# Mutating a nanobody against a TetR family regulator

The target is a bacterial transcriptional regulator of the TetR family.

Target sequence: MARRRFATEGFTETTIRSIATDAAVDPSQVMQFFGSKEALFAAVMSIPPTVIALFDTAFEGPDEHLGERVVRAYLQAWEGSPEESEPLMAMLRGAIVNNNASTQLADFIQSRLVGGSKDRIGDDSESALRAGLASAMLVGLVTSRRIIGVPLLAEADSETLIRLVGPAIQKVLVPGTANRAS

Starting nanobody, numbered sequentially along the chain: QVQLVESGGGLVQAGGSLRLSCAASGNIRSIKAAGWYRQTPGSQRELVATIKLKRKDAAGNTNYVDSVKGRFTISGDNAKNTVYLQMSSLKPEDTAVYYCNLLVRLGSTDYPRLYWGQGTQVTVSS

Computed backbone of the complex, before any changes:
């Protein structure tokens, strides 16, 4: 019904008015139904389960080229088809101006990347930090390419980015051995 | 190159059944997850059902949108590189283009990729 339609659309602060307009109601009626902006945002945000599986699956397999797999998964999820990328981008854009969107994005990143890497890298606090740093680097890449639109970065093809960024992410995610000098 | 071949759509009377198939061709090692989506003109693509397929099979994780629970069943067969959507008790509001979405691990590489099918029309007459 109307709630189900709202749950399938992307959402920013301006979409409250858009949802109300589409339903031929004023914005206060939308807020009365959901009780808060947080409840409305949570009700309309939906990350496809196959995108969640993409991140989890990227951590499966050998530690060799883990960084490359993670960068590939990240670019596909955040910059791929609208069905995959729109919920993630809506959360990222919303996080700048909205604490609840920031919290939801932080929770998503924390649970997917940290949870997946814990089984492969270790269970200590440094392993969680490594996953968080990798996520921060990749969010920065997507932000520069898709939100800010720095021309050189936005126009670079994904295979070039994977080749250049993958080793850096690899080094962050996978601690080296004692014999890891350059 | 991986291609998805969807089949099983068509015209059916209300109350009828259809079985959609989504077969991955090419050099793939396994299907890791899949989903079926549907779209009517002028609307956003809607999730219908998802399934996770693991080698050791953690509890057959399926999920369905409320409007199809009890009527639709998603399943997968890694031996055939195919995912299915069994649709029964079809209603006119199930009329849509149905798309499969497969997460596969390629045979020539160690990374997963998502692929979309081209869509198959399902029309349910009243």
């Amino acid at each position: 019904m109307a709630r189900r339609r709202f749950a399938t659309e992307g959402f920013t602060e301006t979409t409250i008015r858009s949802i109300a307009t589409d339903a031929a109601v004023d914005p206060s009626q939308v807020m009365q139904f959901f009780g808060s902006k947080e409840a409305l945002f949570a009700a309309v945000m939906s990350i496809p389960p196959t995108v969640i599986a993409l991140f989890d699956t990227a951590f499966e397999g050998p530690d060799e080229h883990l960084g490359e797999r993670v960068v590939r998964a990240y670019l596909q999820a955040w910059e791929g088809s609208p069905e995959e990328s729109e919920p993630l981008m809506a959360m990222l854009r919303g996080a700048i101006v909205n604490n609840n969107a920031s919290t939801q994005l932080a929770d998503f990143i924390q649970s997917r990347l940290v949870g997946g890497s814990k089984d492969r890298i270790g269970d200590d606090s440094e392993s969680a930090l490594r996953a968080g740093l990798a996520s921060a680097m990749l969010v920065g890449l997507v932000t520069s390419r898709r939100i800010i639109g720095v021309p050189l970065l936005a126009e670079a093809d994904s295979e070039t980015l994977i080749r250049l960024v993958g080793p850096a992410i690899q080094k962050v995610l996978v601690p080296g051995t004692a014999n890891r000098a350059s | 190159q991986v291609q998805l071949v969807e089949s099983g759509g068509g015209l059916v009377q209300a109350g009828g059944s259809l079985r959609l198939s989504c077969a991955a061709s090419g050099n793939i090692r396994s299907i890791k997850a899949a989903g079926w989506y549907r779209q009517t003109p002028g609307s956003q693509r809607e999730l219908v059902a998802t399934i996770k397929l693991k080698r050791k099979d953690a509890a057959g994780n399926t999920n369905y949108v409320d409007s199809v629970k009890g009527r639709f069943t998603i399943s997968g067969d890694n031996a055939k590189n195919t995912v299915y959507l069994q649709m029964s008790s079809l209603k006119p509001e199930d009329t849509a283009v149905y798309y499969c979405n497969l997460l596969v691990r390629l045979g020539s590489t160690d990374y997963p990729r998502l692929y979309w099918g081209q869509g198959t029309q399902v029309t349910v007459s009243s």

Every structure and outcome here is a computed prediction, with no binding measurements behind it.

## Round 1: P112Y

The binder's Pro112, in CDR3, rests on target Leu54, Thr57 and Ala58. Tyrosine is expected to help, and this design becomes the current lead. Tyr112 keeps only Thr57, and hydrogen bonds from binder Arg105 and Leu114 disappear, so the contacts do not explain the gain.

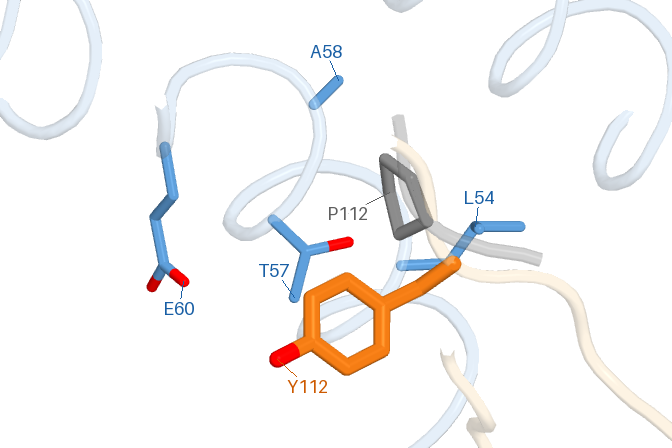
P112Y, with the old side chain gray, the new one orange, and target Leu54, Thr57, Ala58 and Glu60 blue. Throughout, dashed lines are the polar contacts of just the one model drawn; the text counts only contacts that most of the models share.

## Round 2: L114S

Leu114 in CDR3 lies against target Thr50, Val51, Leu54 and Glu84. Serine comes out behind in the prediction and is dropped. It hydrogen-bonds to Glu84, which probably cannot repay the lost nonpolar packing.

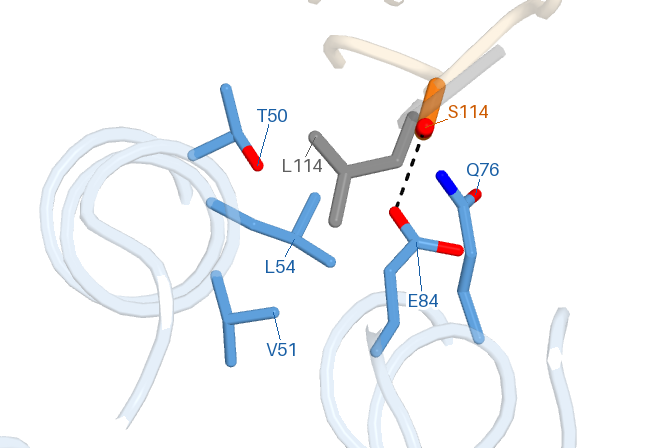
L114S beside target Thr50, Val51, Leu54 and Glu84.

## Round 3: Y111D

CDR3's Tyr111 leans on target Arg69 and Arg72. Aspartate is predicted to be very harmful, and the lead stands. The binder cannot be placed reliably, suggesting that a complementary charge alone does not replace the ring in this background.

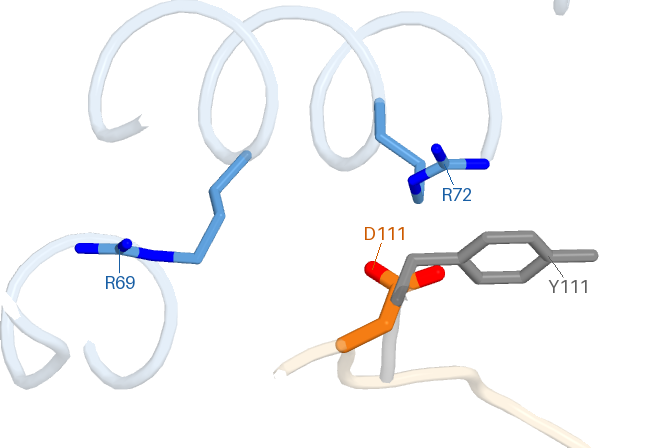
Y111D with target Arg69 and Arg72.

## Round 4: L103I and Y111D

In CDR3, Leu103 touches target Ala53 and Leu54, while Tyr111 meets target Arg69 and Arg72. The pair is superior by the score and becomes the current lead.

Ile103 adds target Thr57, and Asp111 forms a salt bridge with Arg72. The pose shifts, bringing binder Tyr37 onto target Thr50 and breaking the bridge from binder Lys32 to target Glu60. Only L103I separates this design from round 3, so isoleucine's branched shape may seat the loop where aspartate becomes useful.

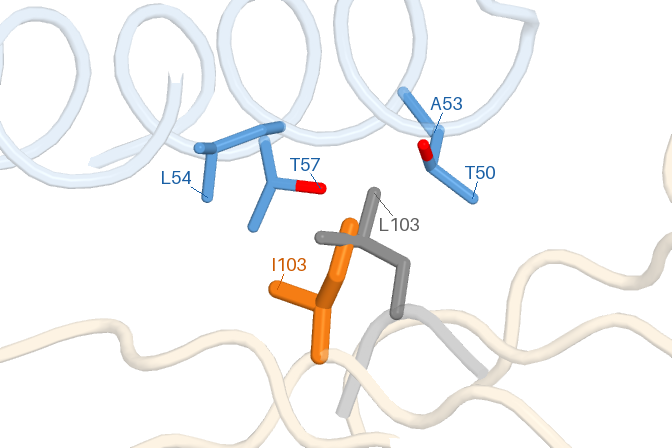
L103I among target Thr50, Ala53, Leu54 and Thr57.

## Round 5: N101E

Asn101 of CDR3 contacts target Thr50. Glutamate is predicted to be harmless, but brings no gain and is not kept. It sits near the like charge of target Glu84. Binder Asp111 loses its salt bridge while binder Lys32 regains its own, so the changes may cancel.

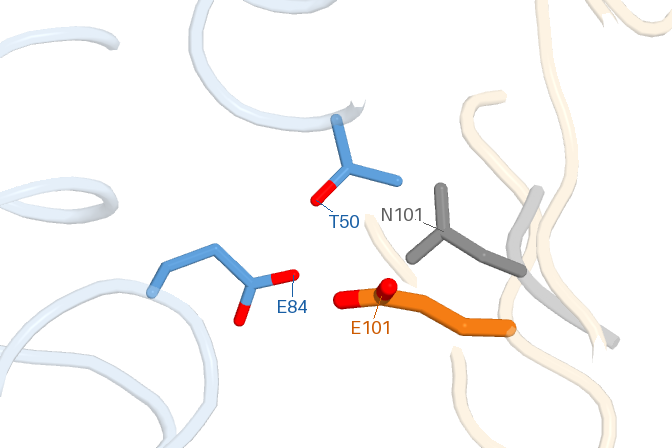
N101E near target Thr50 and Glu84.

## Round 6: R55Y

Arg55, in CDR2, only grazes target Glu60. Tyrosine comes out level in the prediction, leaving the lead unchanged. It finds no lasting contact, so this position probably contributes little.

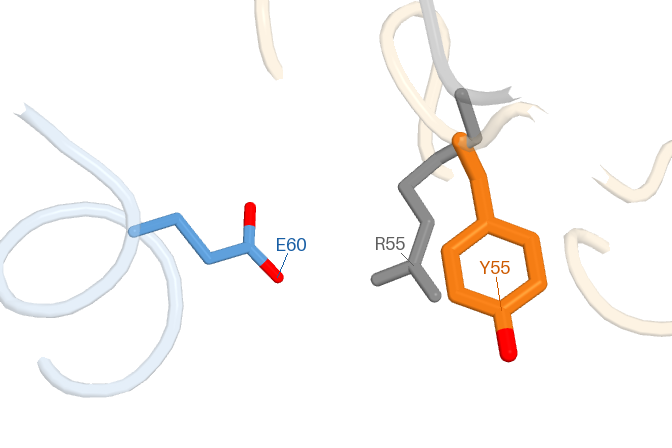
R55Y with target Glu60.

## Round 7: R113N

CDR3's Arg113 lies against target Arg72, despite their shared charge, and forms a salt bridge with target Glu159. Asparagine is far inferior by the score and is discarded. No dependable pose emerges; perhaps the short polar side chain cannot supply the packing on Arg72.

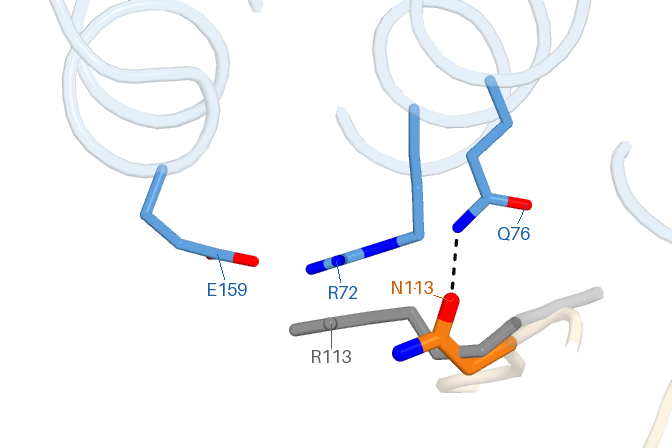
R113N alongside target Arg72, Gln76 and Glu159.

## Round 8: I103L and L114S

Binder Ile103 covers target Ala53, Leu54 and Thr57. Binder Leu114 touches target Thr50, Leu54 and Glu84, with a backbone hydrogen bond to Gln76. Together the mutations are expected to hurt badly, and neither is kept. The binder's placement becomes uncertain. Rounds 2 to 4 suggest that both changes weaken the fit around Leu54, though their shares are unknown.

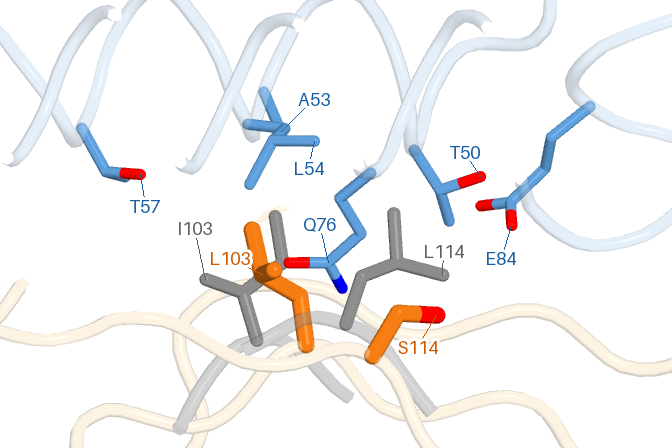
I103L and L114S with target Thr50, Ala53, Leu54, Thr57 and Glu84.

## Round 9: N101D and Y112D

Binder Asn101 meets target Thr50, while binder Tyr112 touches target Thr57, Ala58 and Arg69 and bonds through its backbone to Gln76. This variant falls far behind the current lead in the prediction. It has no trustworthy pose. Putting charge on the partly nonpolar patch around Ala58 may be costly, but either mutation could be responsible.

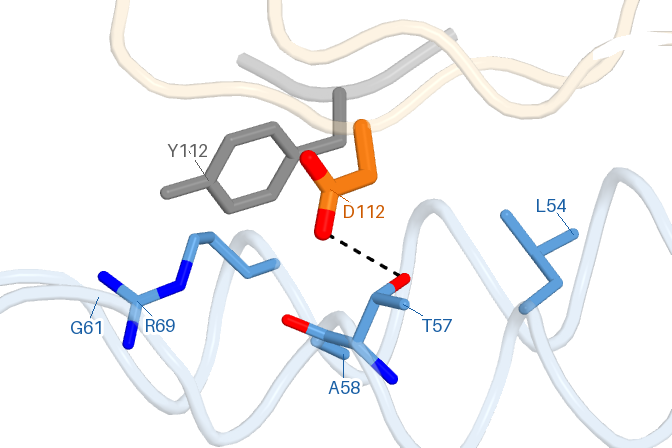
Y112D near target Leu54, Thr57, Ala58 and Arg69.

## Round 10: D111Y and Y112F

Binder Asp111 pairs with target Arg72, and its neighbour Tyr112 rests on target Thr57, Ala58 and Arg69. By the score, the variant is about equal to the lead, which stays. Tyr111 touches Arg72 without a salt bridge, while Phe112 also reaches target Leu54, Arg72 and Ala73. Broader packing may offset the lost charge pairing.

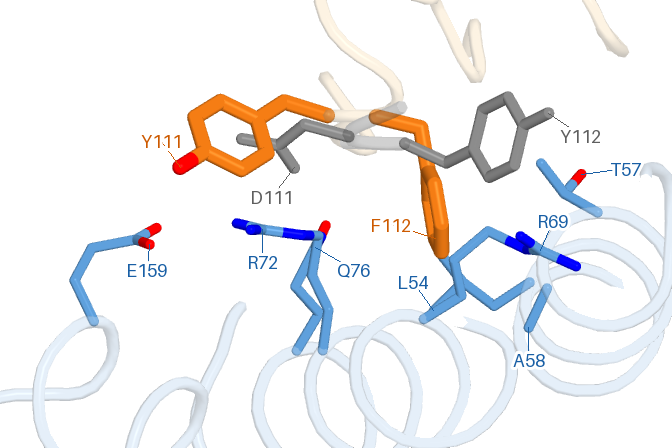
D111Y and Y112F with target Leu54, Thr57, Ala58, Arg69 and Arg72.

## Round 11: Y112P

Binder Tyr112, lying on target Thr57, Ala58 and Arg69, reverts to proline. The reversion is predicted to be helpful and is carried forward. Pro112 keeps those contacts and adds Leu54, while binder Arg105 recovers its hydrogen bond to the Thr57 backbone. The preference of round 1 has flipped, possibly because the rigid proline ring better suits the shifted pose.

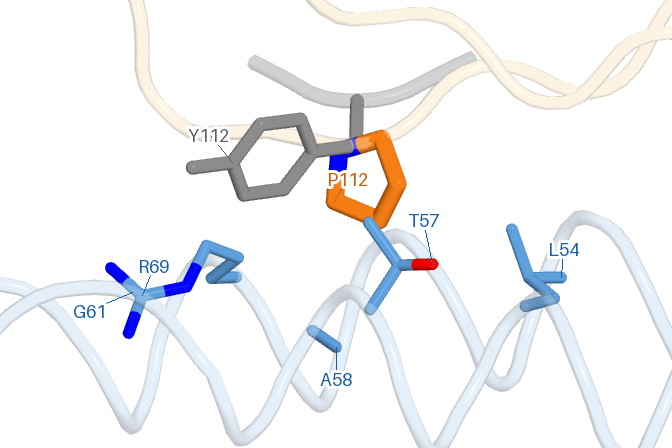
Y112P against target Leu54, Thr57, Ala58 and Arg69.

## Round 12: D110Y and P112E

In CDR3, Asp110 touches target Pro62 and Arg69, and Pro112 sits on target Leu54, Thr57, Ala58 and Arg69. The combination is expected to hurt greatly and is set aside. With no reliable pose, the cause is unclear, although a flexible, charged glutamate seems a poor match for proline's site.

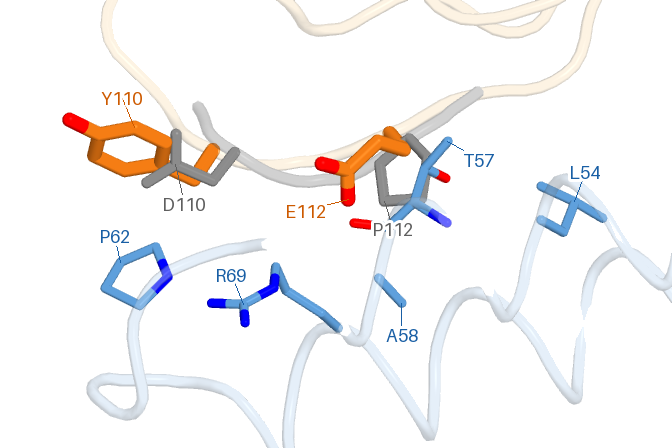
D110Y and P112E with target Leu54, Thr57, Ala58, Pro62 and Arg69.

## Round 13: K52R and D111N

Lys52 in CDR2 forms a salt bridge with target Glu60, as binder Asp111 does with target Arg72. The double mutation is inferior by the score, so the lead holds. Arg52 touches target Ala53 and pairs with Asp56 instead. Asn111 still contacts target Arg69 and Arg72 but lacks the bridge, a plausible cost that this round cannot isolate.

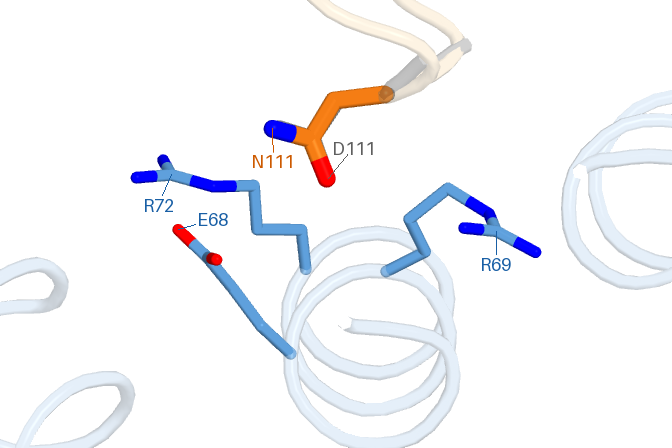
D111N beside target Glu68, Arg69 and Arg72.

## Round 14: R113P and L114I

Binder Arg113 sits near target Arg72, and binder Leu114 packs against target Thr50, Leu54 and Glu84 while its backbone bonds to Gln76. These mutations are predicted to be severely harmful and are dropped. The binding geometry is unresolved. Proline could distort the backbone near Gln76, or isoleucine could fit leucine's site poorly.

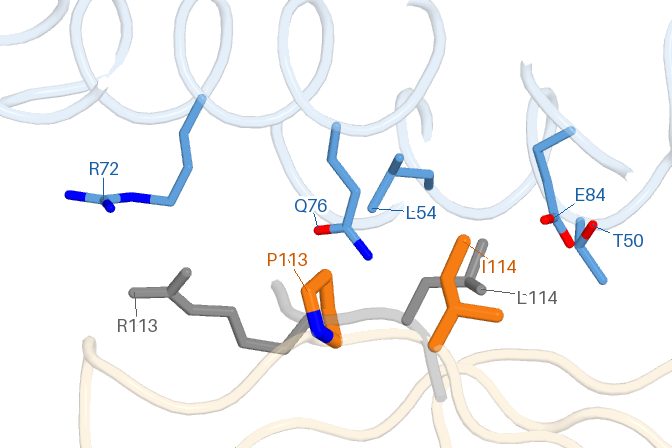
R113P and L114I among target Thr50, Leu54, Arg72, Gln76 and Glu84.

## Round 15: D110P

Binder Asp110 contacts target Pro62 and Arg69. In the prediction, proline comes out behind the current lead. It retains only Arg69, so losing the Pro62 contact, or the negative charge near that arginine, may be the cost.

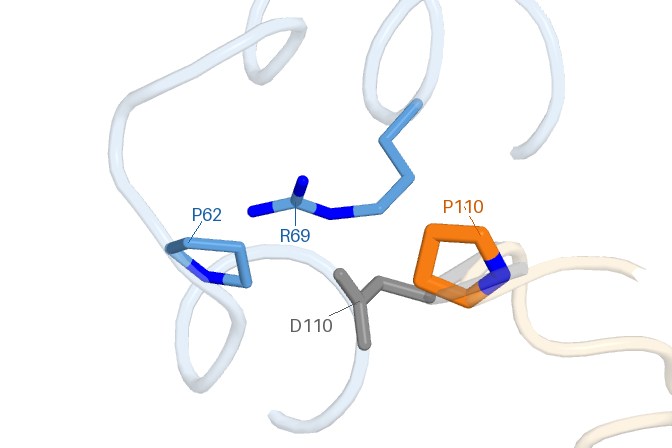
D110P with target Pro62 and Arg69.

## Round 16: R105L and R113Y

In CDR3, Arg105 hydrogen-bonds to the backbone of target Thr57, and Arg113 faces the positive charge of target Arg72. The pair comes out ahead in the prediction and becomes the current lead. Leu105 has no persistent target contact, while Tyr113 lies against Arg72. Trading repulsion for aromatic packing is a likely explanation, but neither mutation is tested alone.

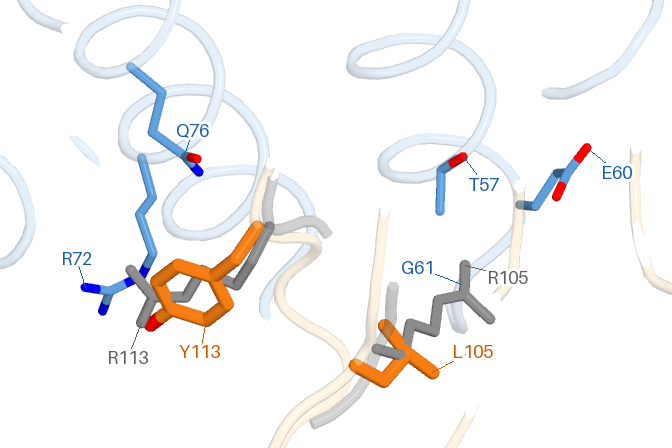
R105L and R113Y near target Thr57, Glu60, Arg72 and Gln76.

## Round 17: P112T and Y113I

Binder Pro112 nestles against target Leu54, Thr57, Ala58 and Arg69, and binder Tyr113 against target Arg72. The variant is markedly inferior by the score and is not kept. It yields no credible pose; adjacent beta-branched residues may reshape the loop or fail to replace the packing of the rings.

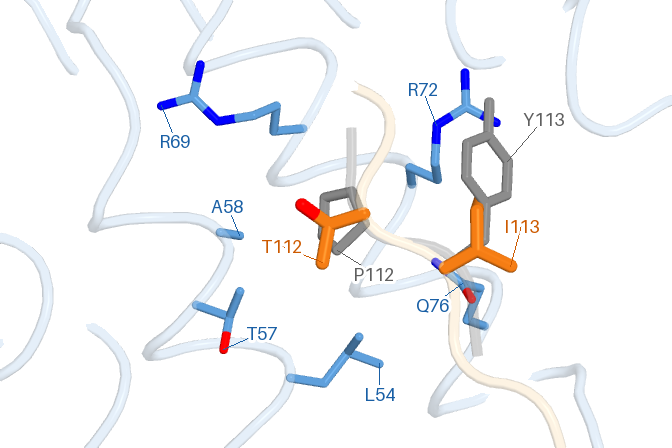
P112T and Y113I with target Leu54, Thr57, Ala58, Arg69 and Arg72.

## The resulting design: L103I, R105L, Y111D and R113Y

The lead from round 16 is the best overall. It comes out far ahead of the start in the prediction, and its interface is modelled with confidence.

Final sequence: QVQLVESGGGLVQAGGSLRLSCAASGNIRSIKAAGWYRQTPGSQRELVATIKLKRKDAAGNTNYVDSVKGRFTISGDNAKNTVYLQMSSLKPEDTAVYYCNLIVLLGSTDDPYLYWGQGTQVTVSS

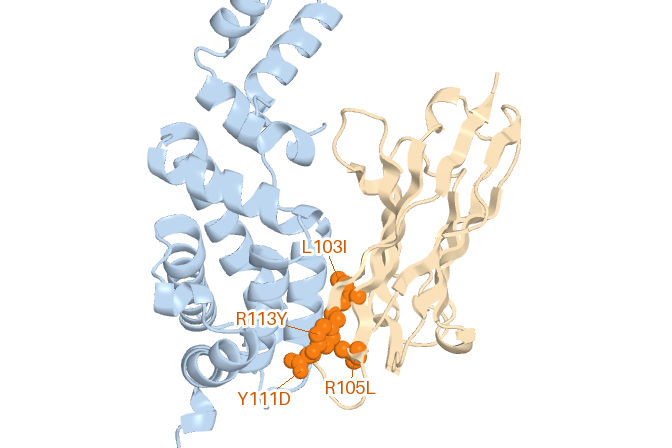
The whole final complex, with the target pale blue, the binder pale orange and side chains that differ from the start as orange spheres.

## What this target wants from a binder

The predictions favor an interface carried by CDR3, with nonpolar side chains along the target helix bearing Thr50, Ala53, Leu54, Thr57 and Ala58. On the binder, that means isoleucine at 103, leucine at 114 and a ring at 112, preferably proline in the final pose. The backbone at 112 and 114 hydrogen-bonds to target Gln76.

Near target Arg69 and Arg72, they favor acidic or aromatic partners: binder Asp110, Asp111 when Ile103 accompanies it, and Tyr113, tested only alongside Leu105. Framework Arg45 and Trp116 engage target Glu83 and Glu84, though no mutation probes their importance.

The predictions disfavor serine at binder position 114, asparagine at 113 and proline at 110. Acidic residues or threonine at 112, and proline or isoleucine at 113, also look risky, but appear only in paired mutations. Preferences at 111 and 112 depend on the surrounding sequence, so a mutation is worth retesting after the pose shifts.